Shaping a nanobody interface against dihydrolipoamide succinyltransferase

The target was the E2 component of 2-oxoglutarate dehydrogenase (dihydrolipoamide succinyltransferase) from Actinomycetes, possibly a single domain of it.

Target sequence: MAEILEVKVPHSGSVENVEINEWLVEVGATVEVDQVLADVSTDKVDTELVSPHAGRIVRLLFGEGDEVAVGTVVALMVAASVSEAEAEEALQGYRHASAE

The binder was a 126-residue nanobody, which began as: QVQLQESGGGLVAAGGSLRLSCAASGNISSFGAMGWYRQAPGKERELVASITSGGDTDYADSVKGRFTISRDNAKNTVYLAMASLKPEDTAVYYCAALSGKGVSDLWLAFLANGYWGQGTQVTVSS

Here is the predicted structure of the unmutated complex.
């Protein structure tokens, strides 16, 4: 099963929340490490969300105008070599909710 | 710390109705999406219905026309009105809440980032 790679809102000083202003990539895009994925805002500054992975975007979990906490998973990726079928299979198994 | 408390489950005859409630409390003042999931014995947890703070709803095909989701944003409370219940609806029903609004796969957003209740049993006798 292919590995699902998470893109999280990174910690930055005392910032607790960010707003996603604009996604600069779409599902299906292949990106490099540190490639800009979105313009985001905090209560202090506008900045950029960058990818911690090289690979292909398979899901964007939040949209433009959404405000999310630091640490929120906002996108899911796979390695660029993973097919669409393999990615969909991996997503079916992604972090099945623990019933605890 | 966020806590979700479900209520309203129980035993009901086929064709009957129930109304589930779930109140969210804790250190988050609002939730962009809330929803109901269910898990029958031996099965994976599945989406039943979801609702955004803007009132957009989504339903599993198996419950469309029988179940209605609604919410009270001021109380961070979500409701599920269930009608025309079938034995196949028997499951533990879980409330879920998401601090941001999901744009695409709300199921994945809830799985990745959601807060979950302890569940309430709904049993539909034939």
């Amino acid at each position: 099963m292919a590995e699902i790679l998470e893109v999280k809102v990174p910690h930055s000083g005392s910032v607790e929340n960010v707003e996603i202003n604009e996604w600069l990539v779409e599902v299906g895009a292949t990106v490099e490490v540190d490639q800009v994925l979105a313009d985001v805002s905090t209560d202090k500054v506008d900045t950029e969300l960058v990818s911690p992975h090289a690979g292909r975007i398979v899901r964007l979990l939040f949209g433009e105008g959404d405000e999310v906490a630091v640490g929120t998973v906002v996108a899911l990726m796979v390695a660029a070599s993973v097919s669409e079928a393999e990615a969909e299979e991996a997503l079916q198994g992604y972090r099945h909710a623990s019933a605890e | 710390q966020v806590q979700l408390q479900e209520s309203g489950g129980g035993l009901v005859a086929a064709g009957g109705s129930l109304r589930l409630s779930c109140a969210a409390s804790g250190n988050i003042s609002s939730f962009g999406a809330m929803g109901w999931y269910r898990q029958a014995p031996g099965k994976e947890r599945e989406l039943v219905a979801s609702i955004t703070s803007g009132g957009d709803t989504d339903y599993a095909d198996s419950v469309k026309g029988r179940f209605t989701i609604s919410r009270d944003n001021a109380k961070n409370t979500v409701y599920l009105a269930m009608a025309s219940l079938k034995p196949e609806d028997t499951a533990v029903y879980y409330c879920a809440a998401l601090s941001g609004k999901g744009v695409s796969d709300l199921w994945l957003a809830f799985l990745a980032n959601g807060y979950w209740g302890q569940g309430t049993q709904v049993t539909v006798s034939s």

The site comprised a target strand and loop from Arg59 to Gly63, the loop residues Thr72 and Val73, and a helical stretch from Tyr94 to His96. The binder's CDR3 loop, where every mutation fell, covered most of it, while framework residue Glu44 reached target His96. Numbering is sequential along each chain and follows no antibody scheme. All structures and effects on binding were computed, and none was tested experimentally. Each design was made from and compared with the current lead, initially the starting nanobody.

1. Leu111Val/Ala112Asp changed a leucine resting on target His96 and an alanine that lay against target Val73 and Tyr94, its backbone hydrogen-bonded to Arg95. The variant was expected to bind more weakly than the current lead. It could not be placed reliably on the target. A carboxylate beside nonpolar side chains may have been costly, although the two mutations were not separated.

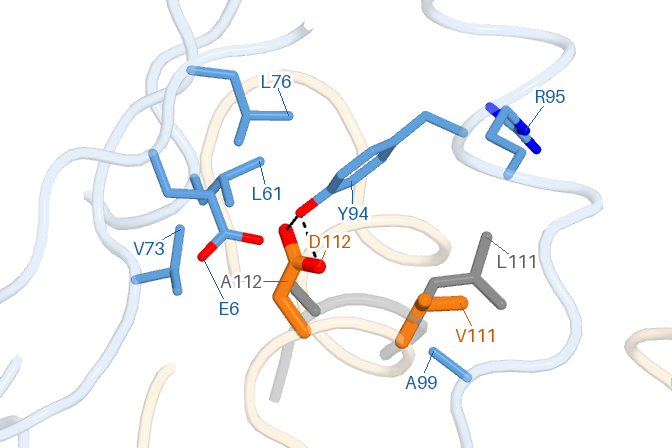
Leu111Val/Ala112Asp near target Val73, Tyr94 and Arg95, with old side chains gray, new ones orange and target residues blue. Here and below, any dashes link polar atoms that lie close in one sampled model; a bond that most other predictions lack is treated as absent in the text.

2. Asn113Met replaced an asparagine that contacted target Thr72 and Val73 and hydrogen-bonded to the Val73 backbone. The mutation was predicted to be detrimental to binding. No dependable complex emerged, but methionine is longer and cannot donate that bond, so it may have fitted poorly.

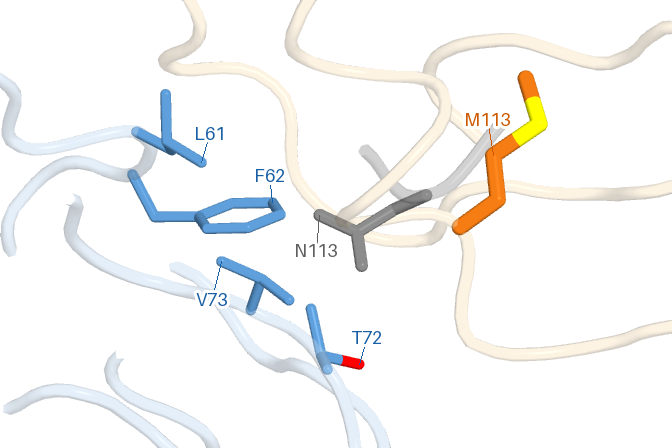
Asn113Met beside target Phe62, Thr72 and Val73.

3. Val103Tyr/Ser104Ile altered a valine that lay on target Phe62 and Gly63 and paired backbones with Leu61, plus a serine hydrogen-bonded to the target Leu60 backbone. The pair likely disfavored complex formation. Its binding geometry was uncertain, and two larger neighbors may have crowded the target strand.

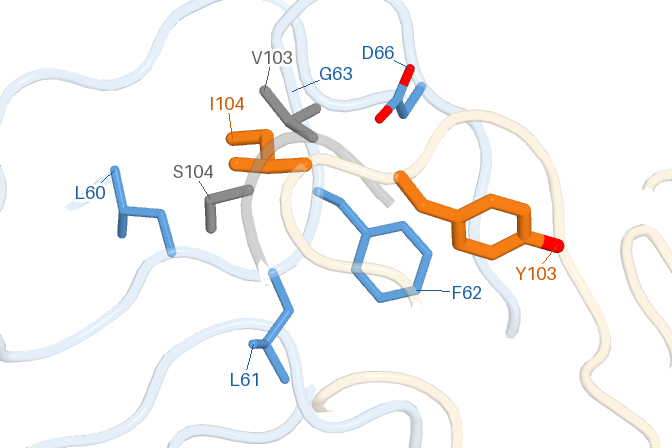
Val103Tyr/Ser104Ile along target Leu60 to Gly63.

4. Ala109Ser added a hydroxyl to a residue that only grazed target Leu61. Modeling suggested poorer binding and gave no clear placement. So faint an original contact does not explain the loss.

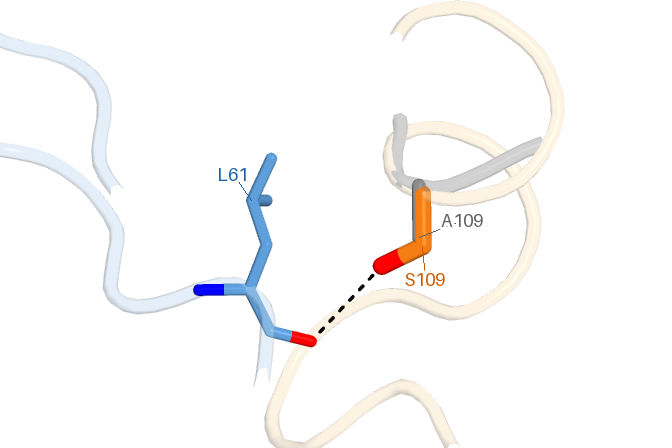
Ala109Ser next to target Leu61.

5. Gly102Asp/Ser104Gly changed a glycine that skimmed target Leu61, Phe62 and Asp66, and removed the serine hydroxyl bonded to target Leu60. The prediction was a worse binder, with unresolved contacts. Repulsion from target Asp66 or extra loop flexibility could have contributed.

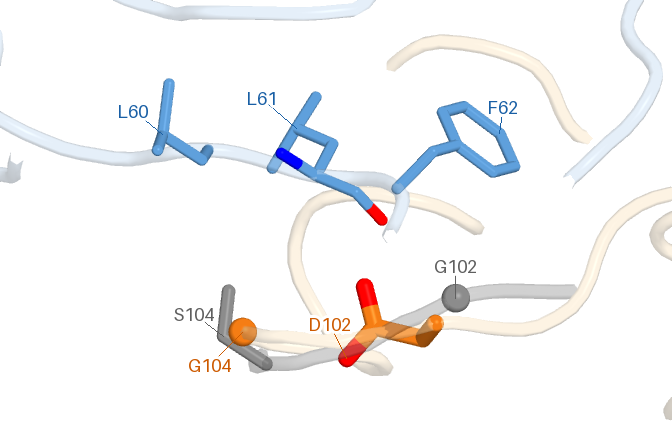
Gly102Asp/Ser104Gly near target Leu60, Leu61 and Phe62.

6. Ser104Ala/Asn113Gly removed the side chains that hydrogen-bonded to the target backbone at Leu60 and Val73. Predicted affinity was about the same, and the current lead was kept. Binder Ala104 made no lasting contact and Gly113 only brushed target Thr72 and Val73, while binder Leu111 gained contact with target Ser98. Those hydrogen bonds therefore seemed dispensable, suggesting that size had been methionine's problem at position 113.

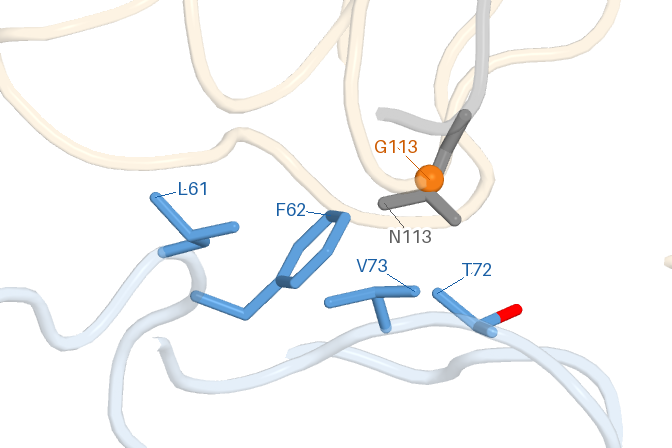
Asn113Gly beside target Thr72 and Val73.

7. Lys101Met/Asn113Trp replaced a lysine lightly touching target Phe62 and Asp66, and the asparagine on target Thr72 and Val73. Much weaker binding was expected of this variant, and no credible arrangement was found. Tryptophan probably exceeded the room at position 113, though losing the lysine may also have mattered.

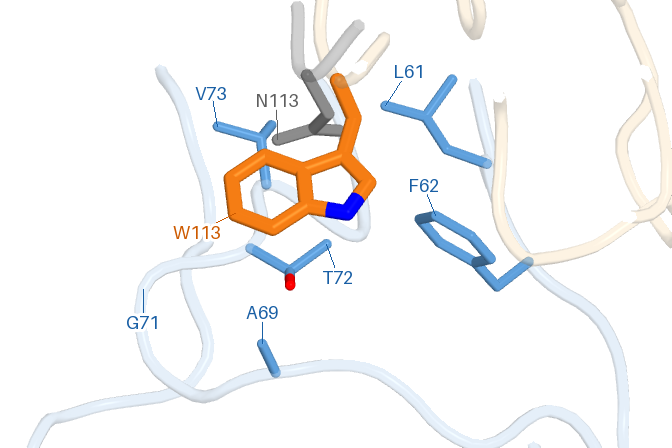
Asn113Trp among target Phe62, Gly71, Thr72 and Val73.

8. Gly100Trp put the largest side chain on a glycine at the fringe of target Phe62 and Glu67. It was predicted to harm binding, and its contacts could not be assigned. The rigid indole may have been too bulky for this edge of the site.

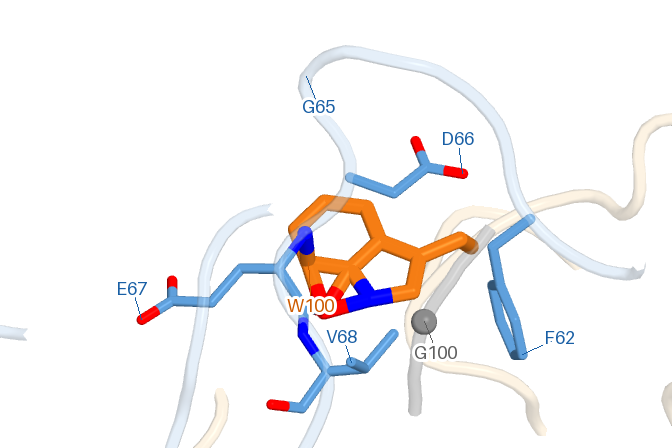
Gly100Trp near target Phe62, Asp66 and Glu67.

9. Gly102Trp made the same substitution at the glycine skimming target Leu61, Phe62 and Asp66. It likely hindered complex formation. The model settled on no clear orientation, perhaps because the ring kept the loop from approaching closely.

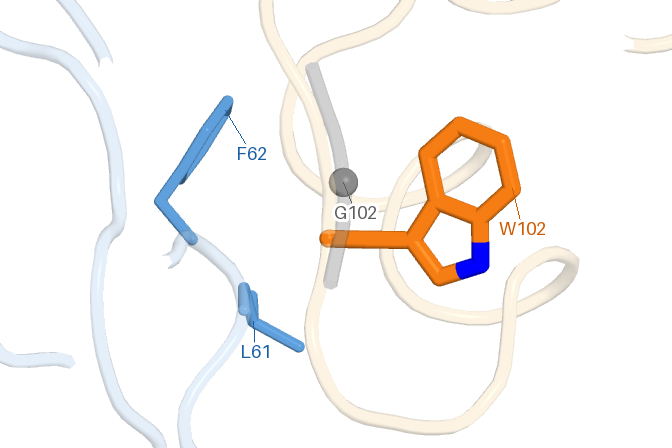
Gly102Trp beside target Leu61 and Phe62.

10. Gly102Asn/Ser104Leu changed that same glycine and the serine bonded to target Leu60. The calculation suggested better binding, and this design became the current lead. The binder shifted, and its Asn102 lay against target Gly63 and Asp66, hydrogen-bonding to both through its backbone and to the Glu64 backbone through its side chain. Binder Leu104 covered target Leu60 to Gly63 and took over the backbone pairing with Leu61 from binder Val103. An amide plausibly suited the polar loop and a leucine the nonpolar stretch beside it, but neither was tested alone.

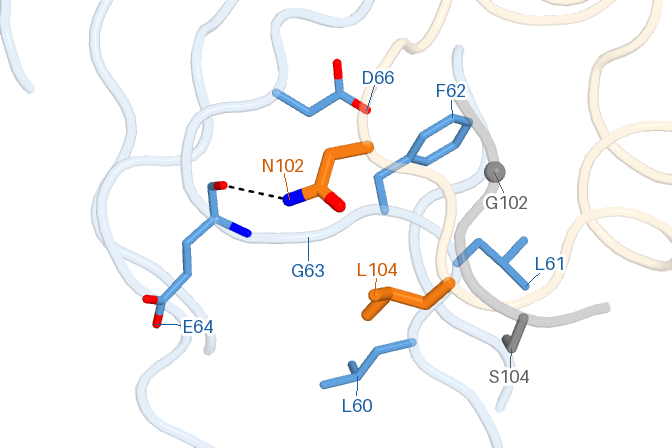
Gly102Asn/Ser104Leu, with the designs superposed, along target Leu60 to Glu64 and Asp66.

11. Leu108Lys/Leu111Gly removed two leucines that now both rested on target Tyr94, the first also on Arg59. The result was a far worse predicted binder with no trustworthy placement. It probably lost nonpolar cover for the tyrosine and brought a positive charge toward the arginine.

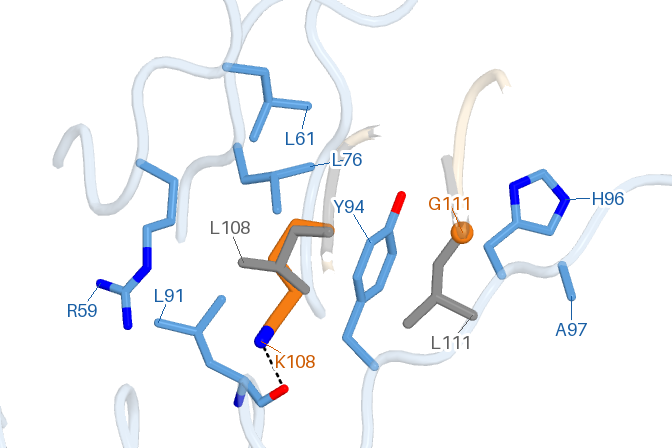
Leu108Lys/Leu111Gly near target Arg59, Leu61 and Tyr94.

12. Gly100Gln extended a glycine that made only glancing contact with target Phe62 and Asp66. Predicted affinity stayed level, so the mutation was not kept. The glutamine lay against target Phe62 and hydrogen-bonded to Thr72, but binder Arg45 came close to target Arg95. Repulsion between these like charges may have offset the new contacts.

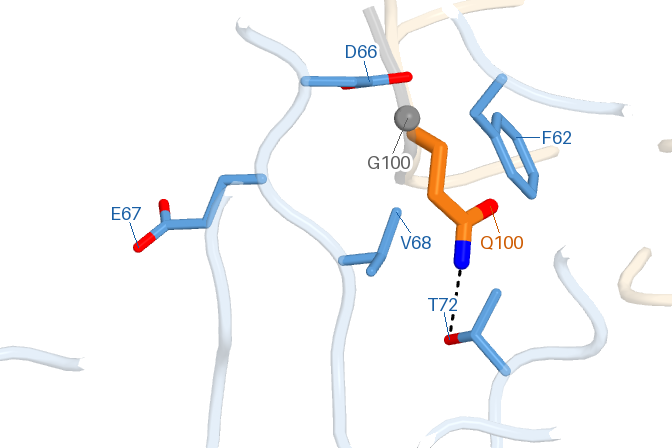
Gly100Gln among target Phe62, Asp66 and Thr72.

13. Leu111Pro/Asn113Lys replaced a leucine on target Tyr94 and the asparagine, which now touched target Phe62 while still bonding to Val73. The variant was expected to bind far more weakly than the current lead, and its interface was undefined. Proline may have distorted the loop, and lysine was another long side chain at position 113.

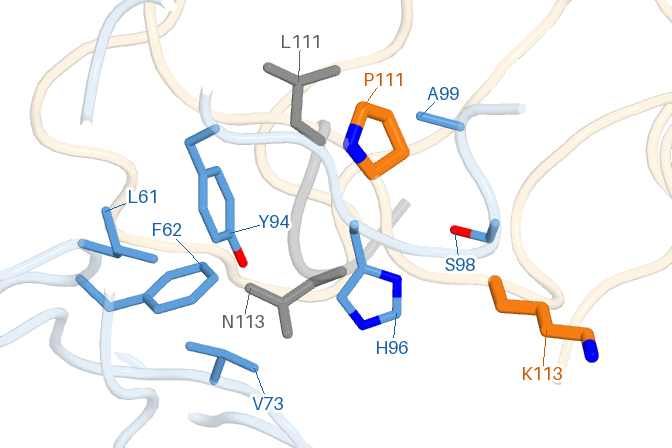
Leu111Pro/Asn113Lys, with the designs superposed, near target Phe62, Val73 and Tyr94.

14. Leu108Phe/Ala109Val enlarged the leucine against target Arg59 and Tyr94 and the alanine just reaching target Leu61 and Phe62. The pair was predicted to be severely detrimental. No reliable complex was obtained, but since both residues stayed nonpolar, size or shape was the likelier cause.

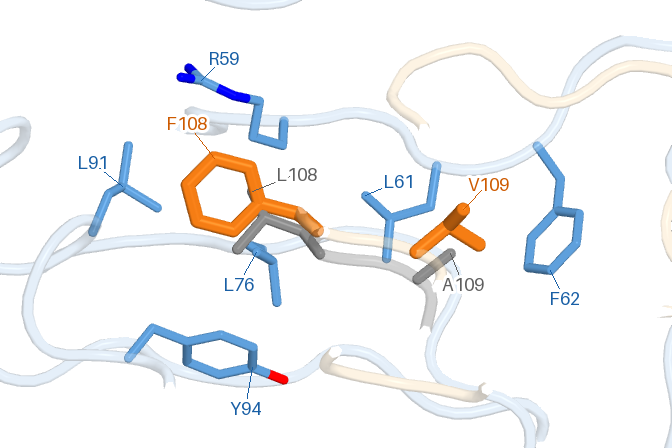
Leu108Phe/Ala109Val among target Arg59, Leu61, Phe62 and Tyr94.

15. Leu104Phe exchanged the leucine that covered target Leu60 to Gly63 and paired backbones with Leu61. In the prediction it strongly disfavored complex formation, leaving the binder without a defined position. Hydrophobicity alone was apparently insufficient, and the broad ring may have forced the paired backbones apart.

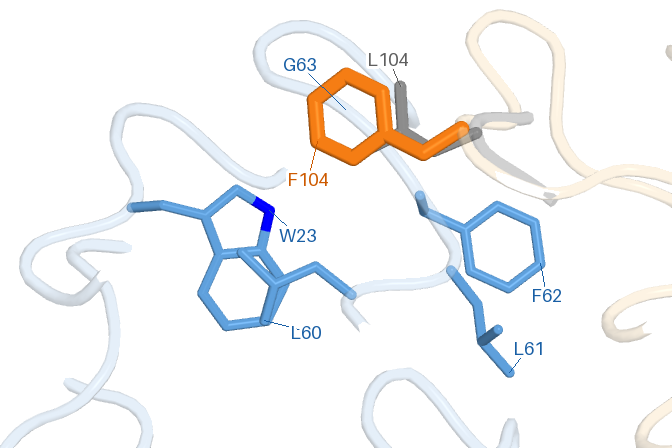
Leu104Phe beside target Trp23 and Leu60 to Gly63.

16. Ser99Arg/Asn113Asp changed a serine with no stable target contact and the asparagine on target Phe62 and Val73. Modeling pointed to better binding, making this the current lead. The binder shifted again, and its Arg99 formed a salt bridge with target Glu67 and a hydrogen bond with Asn17. Binder Asp113 sat against target Phe62, Val68 and Thr72. New backbone hydrogen bonds joined binder Val103 to target Asp66 and binder Asp105 to target Leu61, although some packing was lost elsewhere. The gain could have come from charge pairing, the reseated loop or both.

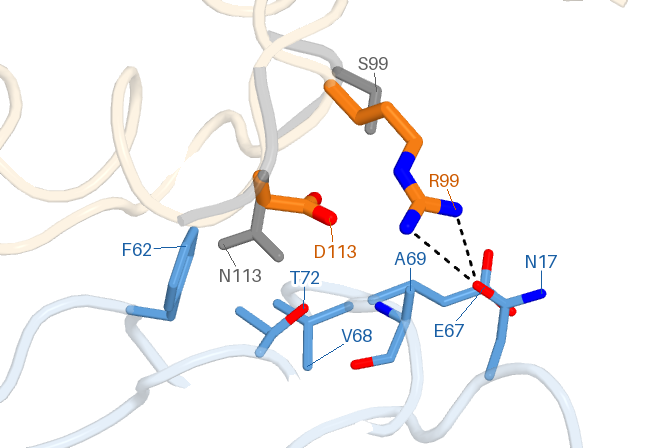
Ser99Arg/Asn113Asp, with the designs superposed, near target Asn17, Phe62, Glu67 and Thr72.

17. Gly100Gln was applied again, to a glycine that now only brushed target Asp66. The prediction was a better binder, which became the current lead. The glutamine lay across target Phe62 and Asp66 and hydrogen-bonded to the Glu67 backbone, while binder Asp113 drew away from target Phe62 and Val68. The same mutation had been neutral in design 12, so the intervening shift had probably offered its amide a better partner.

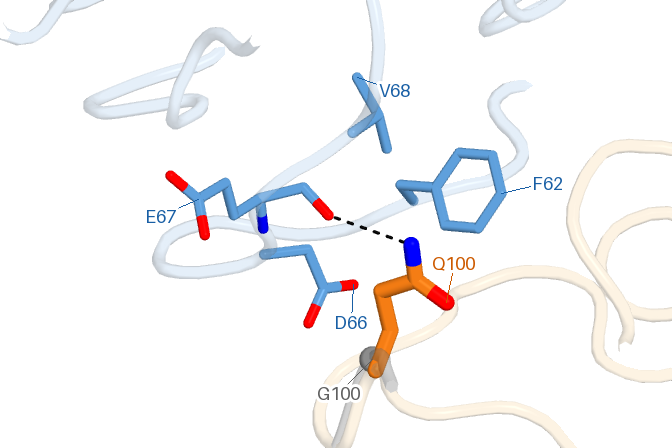
Gly100Gln among target Phe62, Asp66, Glu67 and Val68.

18. Lys101Leu/Leu104Phe replaced a lysine whose backbone bonded to target Asp66, and the leucine lying on target Leu60, Phe62 and Gly63 and paired with Leu61. Predicted affinity fell sharply, and no convincing interface remained. Phenylalanine alone had done similar damage in design 15, so little could be inferred about position 101.

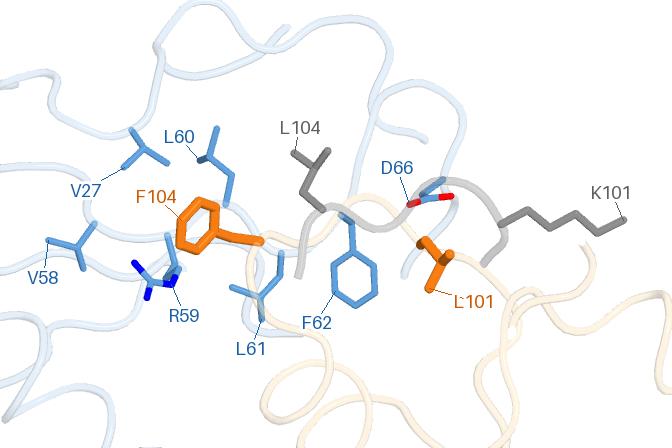
Lys101Leu/Leu104Phe, with the designs superposed, near target Leu60, Phe62 and Asp66.

19. Trp107Glu/Ala112Leu changed a tryptophan that scarcely met target Arg95 and an alanine now resting on target Phe62. The variant was expected to bind more strongly and became the current lead. Binder Glu107 formed a salt bridge with target Arg95, and binder Leu112 settled against target Val73 and Tyr94. Framework Glu44 and Arg45 gained contacts with target Ala99, while binder Arg99 lost its bond to target Asn17 and binder Leu108 left target Arg59. Charge complementarity and fuller nonpolar packing both plausibly helped, in unknown shares.

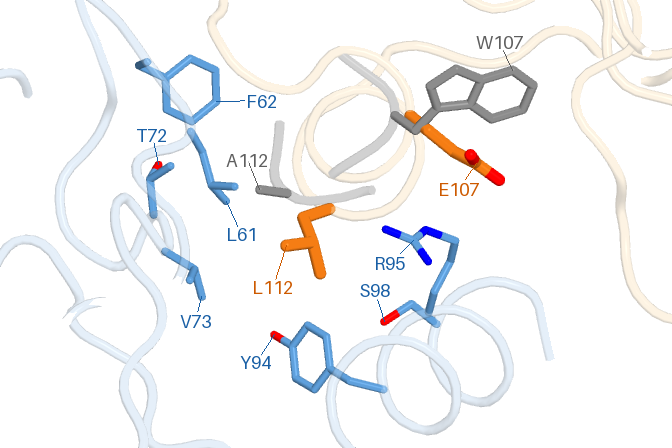
Trp107Glu/Ala112Leu near target Val73, Tyr94 and Arg95.

Design 19 was the best overall, with a confidently modeled interface and far better predicted binding than the start. It carried Ser99Arg/Gly100Gln/Gly102Asn/Ser104Leu/Trp107Glu/Ala112Leu/Asn113Asp.

Final sequence: QVQLQESGGGLVAAGGSLRLSCAASGNISSFGAMGWYRQAPGKERELVASITSGGDTDYADSVKGRFTISRDNAKNTVYLAMASLKPEDTAVYYCAALRQKNVLDLELAFLLDGYWGQGTQVTVSS

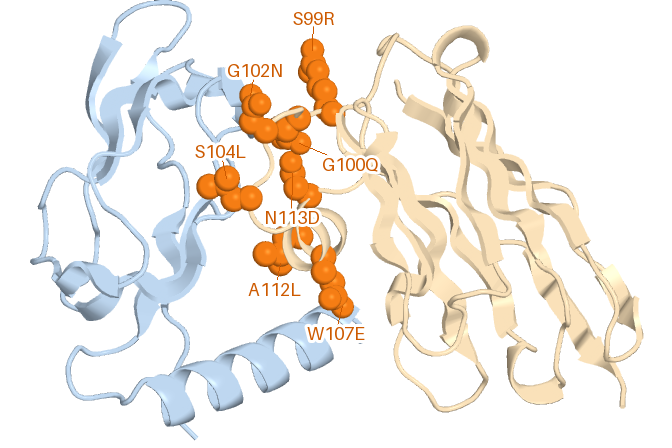
The final complex, with the target pale blue, the binder pale orange and side chains that differ from the start as orange spheres.

The predictions favored a binder whose residues 100 to 105 followed target Leu60 to Glu67, held largely by hydrogen bonds involving backbone atoms. Amides suited binder positions 100 and 102, the former only in the later loop arrangement, and leucine suited 104. Binder leucines at 108, 111 and 112 covered target Leu61, Val73 and the helical residues from Tyr94 to Ala99, supported by framework Glu44 and Arg45. Acidic side chains at binder 105 and 107 matched target Arg59 and Arg95. Binder Arg99 arrived with a gain but was not among the final contacts, so its value remained uncertain.

The predictions also favored keeping alanine at binder position 109 and a short side chain at 113, both against target Phe62 in the final model. Single mutations argued against tryptophan at 100 or 102, phenylalanine at 104, serine at 109 and methionine at 113. Paired mutations warned, less directly, against replacing the leucines at 108 and 111 or placing a charge at 112.